The target is dephospho-CoA kinase: MIVIGLTGGIGSGKTTVGAMLKELGAAFIDADKVGHRLLREDHDLKWAIVAAFGEGILDADDAIDRRKLARIVFCDTAALETLNAITHPAISQAVSEEVAEFRSQGYKVAVVEAALLIEAGWMRQTDVIWLTAAPPEVVLDRLVNKMGYTEAEARARIACQTSNEVRRRYASAVIDTDLPMADLRHRVEELWRALKS

The starting minibinder is: SVSPEEKIKRFDELVEKYKKTKDKEVKSFLKFTSEPAAKYRKTGNKEHLKNFLAIFRVFMEYLEELRRSGKEEEAAQ

Predicted complex (target, then binder):
Amino acid sequence: MIVIGLTGGIGSGKTTVGAMLKELGAAFIDADKVGHRLLREDHDLKWAIVAAFGEGILDADDAIDRRKLARIVFCDTAALETLNAITHPAISQAVSEEVAEFRSQGYKVAVVEAALLIEAGWMRQTDVIWLTAAPPEVVLDRLVNKMGYTEAEARARIACQTSNEVRRRYASAVIDTDLPMADLRHRVEELWRALKS
Amino acid sequence: SVSPEEKIKRFDELVEKYKKTKDKEVKSFLKFTSEPAAKYRKTGNKEHLKNFLAIFRVFMEYLEELRRSGKEEEAAQ
């Protein structure tokens, strides 16, 4: 089974490409959702995060308030690296178990979708990395006019993320999502057929 | 040629000028510019200064657009 790491910055079209890959028959793992589930369900993980960031990240029910945690790591590489070091072993194990299950079911291709795939160092768990990308002005337009961000928030999130120049160094393929839907689908299908050759 | 320290001082003045603003974009710029500024003041980490400067530049561009359209005084209320 071939494992595709699908990554890209905010507003880069990662979800659209992921949907196309599911339609082509790929098994699909949303690593961000796996991480959110583990934050709710893994009590040892929860208390390791609290030990690193303080009890102020808890809500009234003593659960991790993901909004508070997101603010701490926002635009803060050191804080994000600390969080990833704590969470990476648990998320990596859960993703590996899902990959193994899909392999046992006879899937030929699996997709691991993760926003922070490169930053978390998950490249070893994938056979190829596909990067979704769009020009900054297109990303900004999507965030503001289609996803409801203020211009301030959209620009802050774009400025604080890993650049596409850095991401391209790890990518096996780059998918420009600033294309008409039919052309984007054709590009994804082209890459898909190349995997099966 | 304005120094980073001068930009931080100007940002503090803008926080005061716009503290009662009803403009959604100005509110968001104040929020997202303040966060890296505060982290820089607390830690001295130049990553936070870099992030402040990136967002502050865009905030100044937005305020210039408000000025050109005659909306700057309205946004301050």
């Amino acid at each position: 089974m071939i494992v595709i790491g699908l990554t890209g910055g905010i507003g880069s079209g990662k979800t659209t490409v992921g949907a196309m890959l599911k339609e082509l028959g790929a098994a699909f793992i949303d690593a961000d959702k796996v991480g959110h589930r583990l934050l709710r369900e893994d009590h040892d993980l929860k208390w390791a995060i609290v030990a690193a960031f303080g009890e102020g990240i808890l809500d009234a029910d003593d659960a991790i308030d993901r909004r508070k945690l997101a603010r701490i790591v926002f635009c803060d590489t050191a804080a994000l690296e600390t969080l990833n070091a704590i969470t990476h072993p648990a998320i990596s194990q859960a993703v590996s178990e899902e990959v193994a299950e899909f392999r046992s079911q006879g899937y030929k291709v699996a997709v691991v979708e993760a926003a922070l795939l490169i930053e978390a160092g998950w490249m070893r768990q994938t056979d190829v990395i596909w990067l979704t990308a769009a020009p900054p002005e297109v990303v900004l337009d999507r965030l503001v006019n289609k996803m409801g961000y203020t211009e301030a928030e959209a620009r802050a999130r774009i400025a604080c993320q890993t650049s596409n120049e850095v991401r391209r160094r790890y990518a096996s393929a780059v998918i420009d999502t600033d294309l008409p839907m039919a052309d984007l689908r054709h590009r994804v299908e082209e890459l898909w057929r190349a995997l099966k050759s | 040629s304005v120094s980073p320290e001068e930009k931080i001082k100007r940002f503090d003045e803008l926080v005061e000028k716009y503290k009662k603003t009803k403009d959604k974009e100005v509110k968001s710029f104040l929020k997202f510019t303040s966060e890296p500024a505060a982290k820089y003041r607390k830690t001295g980490n130049k990553e936070h200064l870099k992030n402040f400067l990136a967002i502050f530049r865009v905030f100044m561009e937005y305020l210039e657009e408000l000025r050109r359209s005659g909306k700057e005084e309205e946004a301050a209320q």

Every structure and binding effect described here is a computed prediction, and none has been measured.

What does Glu25Ser, in the binder's second helix, do to the starting design? Predicted affinity is lower. Glu25 rests against target Thr150 and Glu151 and hydrogen-bonds to the backbone of Glu151 and Ala152, where a target helix begins. The serine design cannot be placed reliably, but its side chain may be too short to reach that backbone. The start remains the parent sequence, on which the next edit is made.

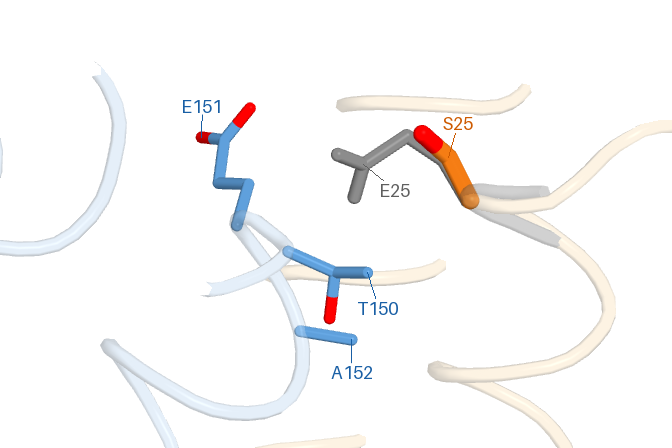
Glu25Ser is laid onto the parent's pose beside target Thr150, Glu151 and Ala152, with the old side chain gray, the new one orange and target residues blue. Each close-up shows one of several predicted models, with close polar atoms joined by dashes; only those that persist from model to model count as bonds in the text.

How does Lys39Arg, farther along the same helix, compare? Predicted affinity is about the same, and the parent sequence stays. Lys39 forms a salt bridge with target Asp76 and hydrogen-bonds to the backbone of target Arg71, Ile72 and Phe74. Arginine keeps the positive charge and could plausibly do similar work, though its placement is uncertain.

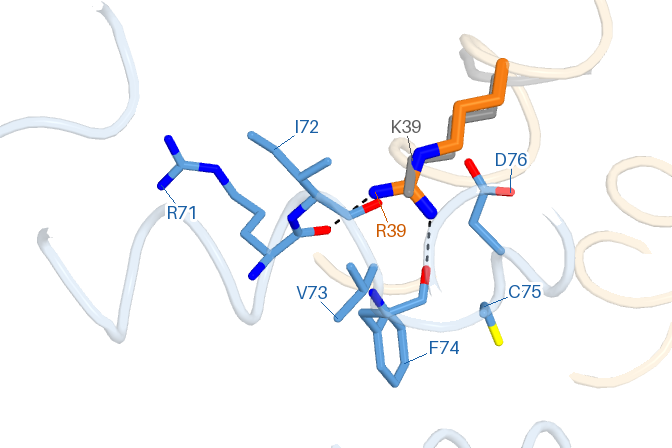
Lys39Arg is shown with the target stretch from Arg71 to Asp76.

What follows from Ser28Glu, also in the second helix? This design is predicted to bind far more tightly and becomes the parent sequence. Both side chains touch and hydrogen-bond to target Thr150, and glutamate even brings a like charge near target Glu153. Elsewhere, binder Phe29 gains contact with target Arg155, and binder Ile55 with target Cys75 and Cys160, while binder Lys39 and Glu47 lose hydrogen bonds to the target backbone. The benefit may come from a shift in how the binder sits.

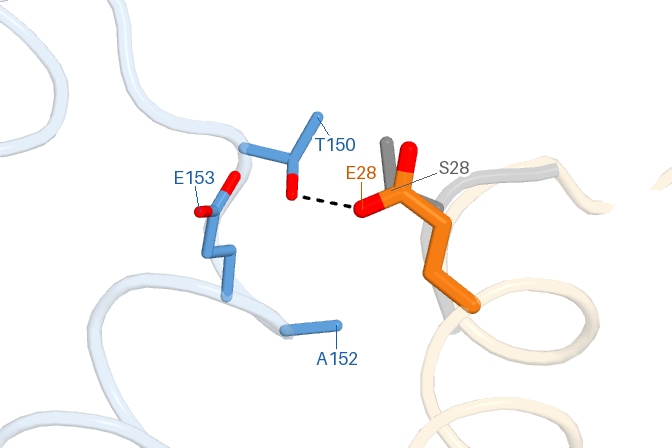
Ser28Glu appears beside target Thr150, Ala152 and Glu153.

What if Glu28Lys reverses the charge there? Predicted affinity is much lower, so Glu28 stays. No dependable bound arrangement emerges. Lysine cannot accept a hydrogen bond as glutamate can, which may matter more at target Thr150 than any attraction to target Glu153.

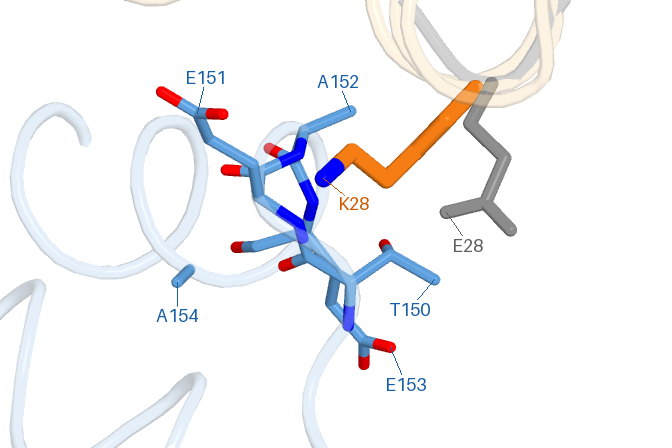
Glu28Lys is overlaid on the parent's pose near target Thr150 through Ala154.

How do Phe32Lys and Lys39Tyr act together in the second helix? The design is predicted to bind far more weakly, and neither edit is kept. In the parent sequence, Phe32 lies against target Phe74, Ala152 and Glu153, while Lys39 pairs with target Asp76. The new contacts are uncertain. Losing either the ring at 32 or the charge at 39 could be responsible, and this design cannot separate them.

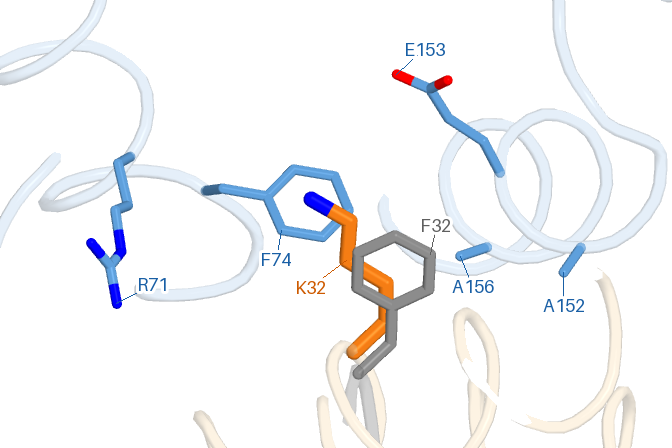
Phe32Lys is shown among target Arg71, Phe74, Ala152, Glu153 and Ala156.

What is the effect of Glu65Trp in the binder's third helix? It leaves predicted affinity much lower and is dropped. Glu65 sits near the like charge of target Glu151 but forms a salt bridge with target Arg155. The tryptophan design has no trustworthy pose; a bulky, neutral ring cannot make that bridge, which probably contributes.

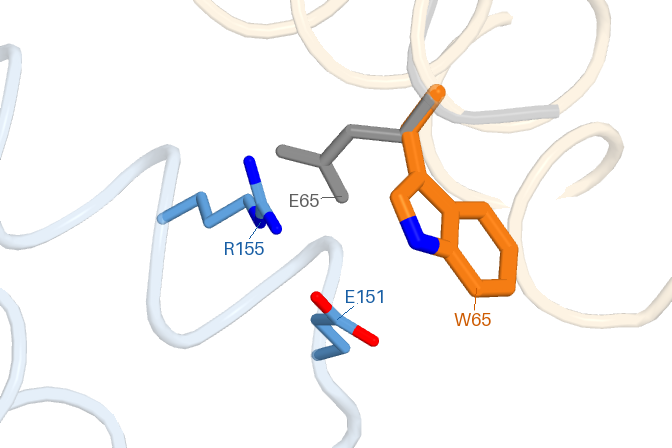
Glu65Trp is superimposed on the parent's pose by target Glu151 and Arg155.

What happens when Glu25Asp shortens that binder side chain by one carbon? Predicted affinity is higher, and this becomes the parent sequence. Aspartate keeps the hydrogen bonds to the backbone of target Glu151 and Ala152, while its close contacts move from Thr150 and Glu151 to Glu151 and Ala152. The start of a helix exposes backbone NH groups, and a shorter carboxylate may meet them with less flexibility to lose.

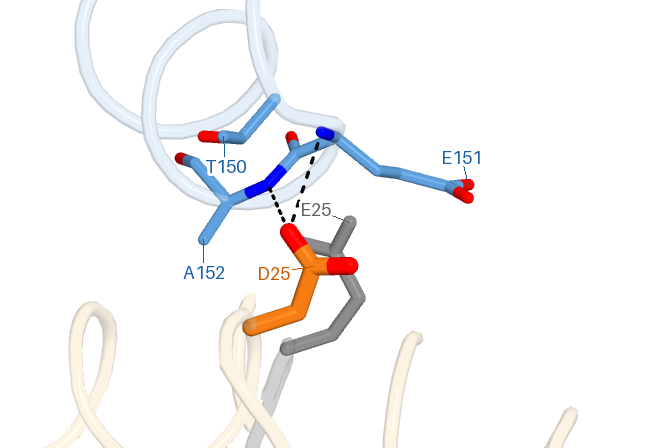
Glu25Asp is drawn with target Thr150, Glu151 and Ala152.

How does Val58Leu, in the third helix, fare? It is predicted to bind much more weakly, so valine remains. Val58 touches target Arg155 and Ala159, whereas leucine keeps only Arg155. Binder Lys39 and Glu47 gain contacts with target Ile72 and Thr77, respectively, but binder Phe29 and Glu65 lose their hold on target Arg155, and binder Ile55 leaves target Cys75. The larger side chain seems to tilt the interface.

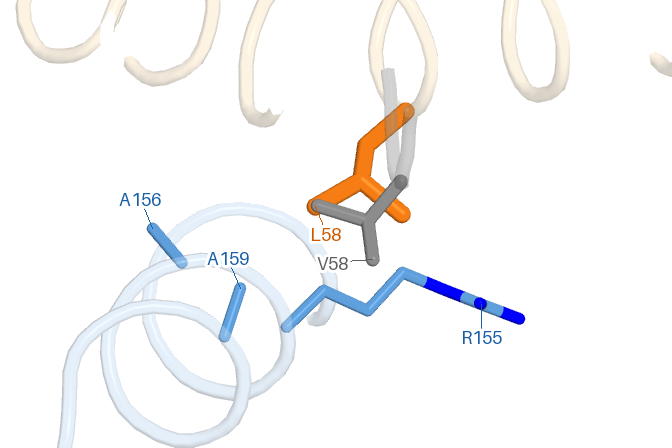
Val58Leu is seen against target Arg155, Ala156 and Ala159.

What does Lys24Tyr do in the second helix? The result is a far lower predicted affinity, and the parent sequence is unchanged. Lysine and tyrosine both lean on target Thr150, so the contacts do not explain the difference.

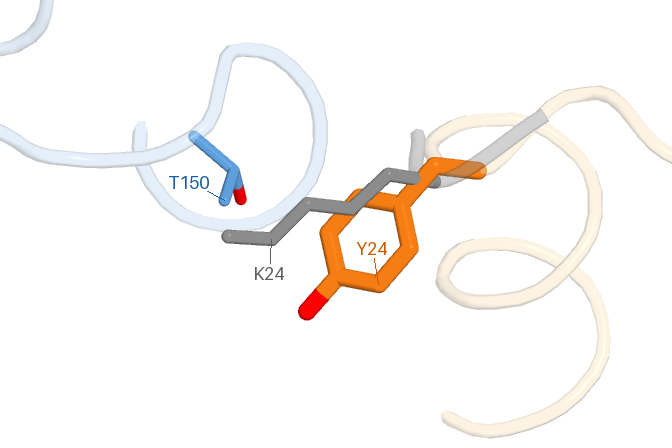
Lys24Tyr is shown next to target Thr150.

How does the third helix take the charge reversal Glu61Arg? Predicted affinity is much lower, and the edit is set aside. Either side chain only grazes target Arg155. Binder Lys31 gains contact with target Arg71, while binder Val58 loses target Ala159. Placing a positive charge near Arg155 may be unfavorable even with so little direct contact.

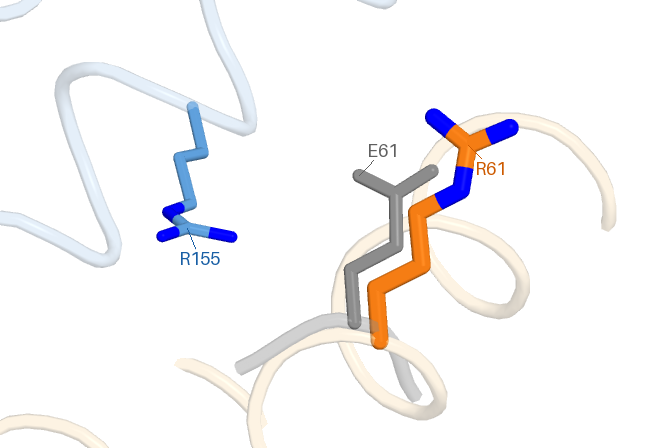
Glu61Arg is pictured with target Arg155.

What comes of combining Asp25His and Lys31Tyr in the second helix? Together they give a design predicted to bind far more weakly, and neither carries forward. Its position on the target is unresolved. Histidine may fit poorly where Asp25 meets the backbone of target Glu151 and Ala152, while tyrosine removes a like charge near target Arg71 but adds a large ring. Neither edit can be blamed alone.

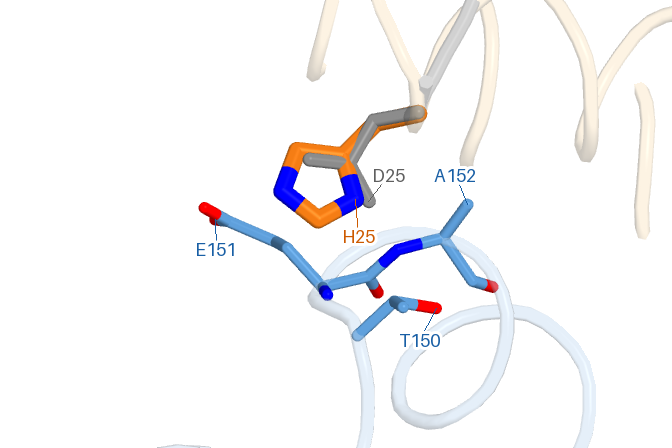
Asp25His is laid onto the parent's pose at target Thr150, Glu151 and Ala152.

What if Glu28Ala trims that binder side chain to a methyl group? Predicted affinity is lower, so glutamate is retained. Alanine gives up the hydrogen bond and close contact with target Thr150 and merely brushes target Ala152. Binder Lys24 also loses touch with Thr150. With the serine and lysine designs, this suggests that position 28 benefits from both reach and a hydrogen-bond acceptor.

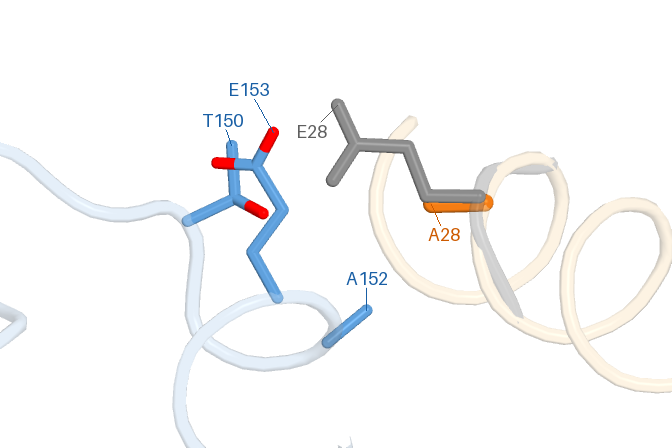
Glu28Ala appears with target Thr150, Ala152 and Glu153.

How does Glu61Asp compare with the parent sequence? It is predicted to bind more weakly and is not kept. The charge is preserved, but glutamate's faint contact with target Arg155 gives way to no lasting contact at all. Since arginine here costs more, both a negative charge and the length to bring it near Arg155 may matter.

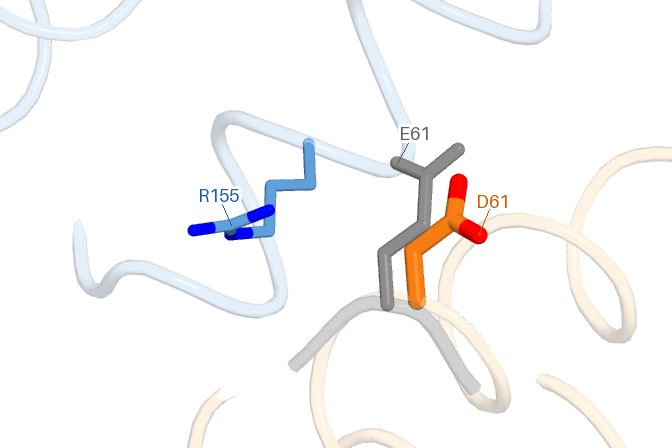
Glu61Asp is shown alongside target Arg155.

What does Ile55Leu change in the third helix? Predicted affinity is essentially unchanged, and Ile55 stays. Leucine preserves isoleucine's contacts with target Cys75 and Cys160 and adds target Ala156. This largely nonpolar patch appears to accept either branching pattern.

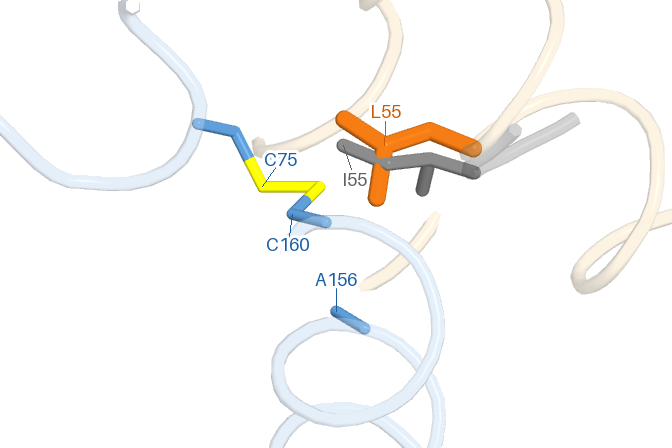
Ile55Leu is drawn among target Cys75, Ala156 and Cys160.

What does Phe32Lys do by itself? Predicted affinity is far lower, so the parent sequence keeps Phe32. Its ring covers target Phe74, Ala152 and Glu153, whereas the lysine design finds no reliable placement. A flexible, charged chain is probably a poor substitute for that broad nonpolar surface. This edit could account for the earlier result with Lys39Tyr, whose own effect remains unknown.

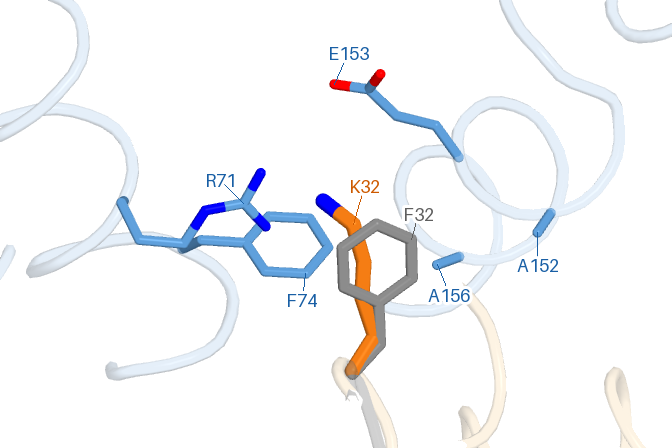
Phe32Lys is overlaid on the parent's pose among target Arg71, Phe74, Ala152, Glu153 and Ala156.

What happens with the neighboring binder edits Lys24Gly and Asp25Asn? The design is predicted to bind more tightly, and both are kept. Glycine gives up lysine's contact with target Thr150. Asparagine retains the hydrogen bonds to the backbone of target Glu151 and Ala152 and still rests against Ala152, though no longer against Glu151. A neutral amide may suit this acidic neighborhood, but the contacts offer no clear explanation, and neither edit can be credited alone.

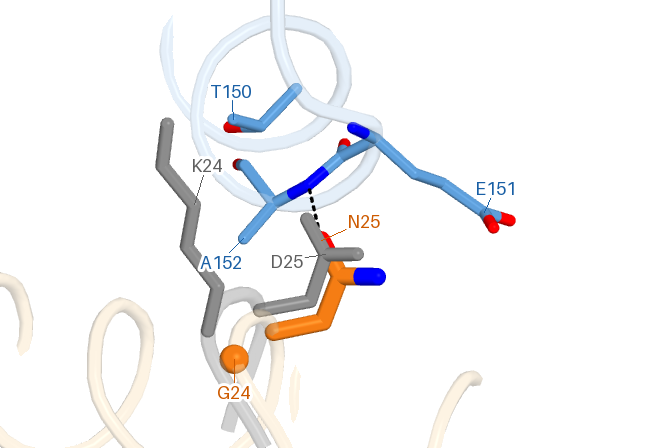
Lys24Gly and Asp25Asn are shown with target Thr150, Glu151 and Ala152.

The best design overall carries Lys24Gly, Glu25Asn and Ser28Glu relative to the start, and its predicted affinity is far higher. Its sequence is: SVSPEEKIKRFDELVEKYKKTKDGNVKEFLKFTSEPAAKYRKTGNKEHLKNFLAIFRVFMEYLEELRRSGKEEEAAQ

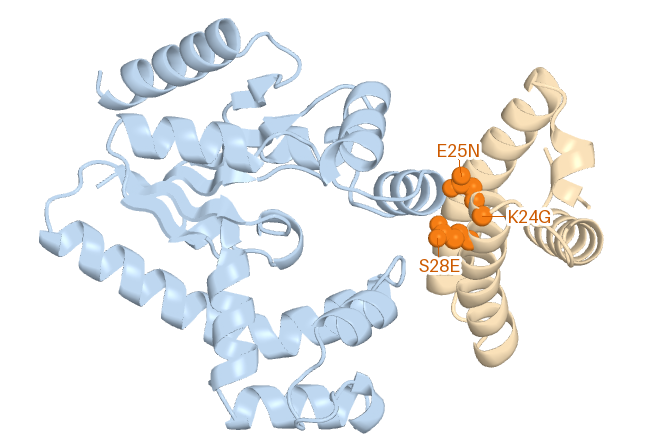
The whole final complex shows the target in pale blue and the binder in pale orange, with side chains that differ from the start as orange spheres.

Against this target, the predictions favor hydrogen-bond acceptors on the binder's second helix: glutamate at 28 for target Thr150 and, for the backbone of target Glu151 and Ala152, aspartate at 25 or asparagine there together with Gly24. They also favor nonpolar contacts, with binder Phe32 over target Phe74 and Ala152, isoleucine or leucine at 55 against target Cys75 and Cys160, and a compact valine at 58 against target Arg155 and Ala159.

Complementary charges complete the modelled interface. Binder Glu61 and Glu65 are favored near target Arg155, and lysine or arginine serves at 39, where lysine pairs with target Asp76. Binder Glu35 bridges to target Arg71, though no design tests its contribution. The predictions argue against tyrosine at binder position 24, serine at 25, serine, alanine or lysine at 28, lysine at 32, leucine at 58, arginine or aspartate at 61, and tryptophan at 65.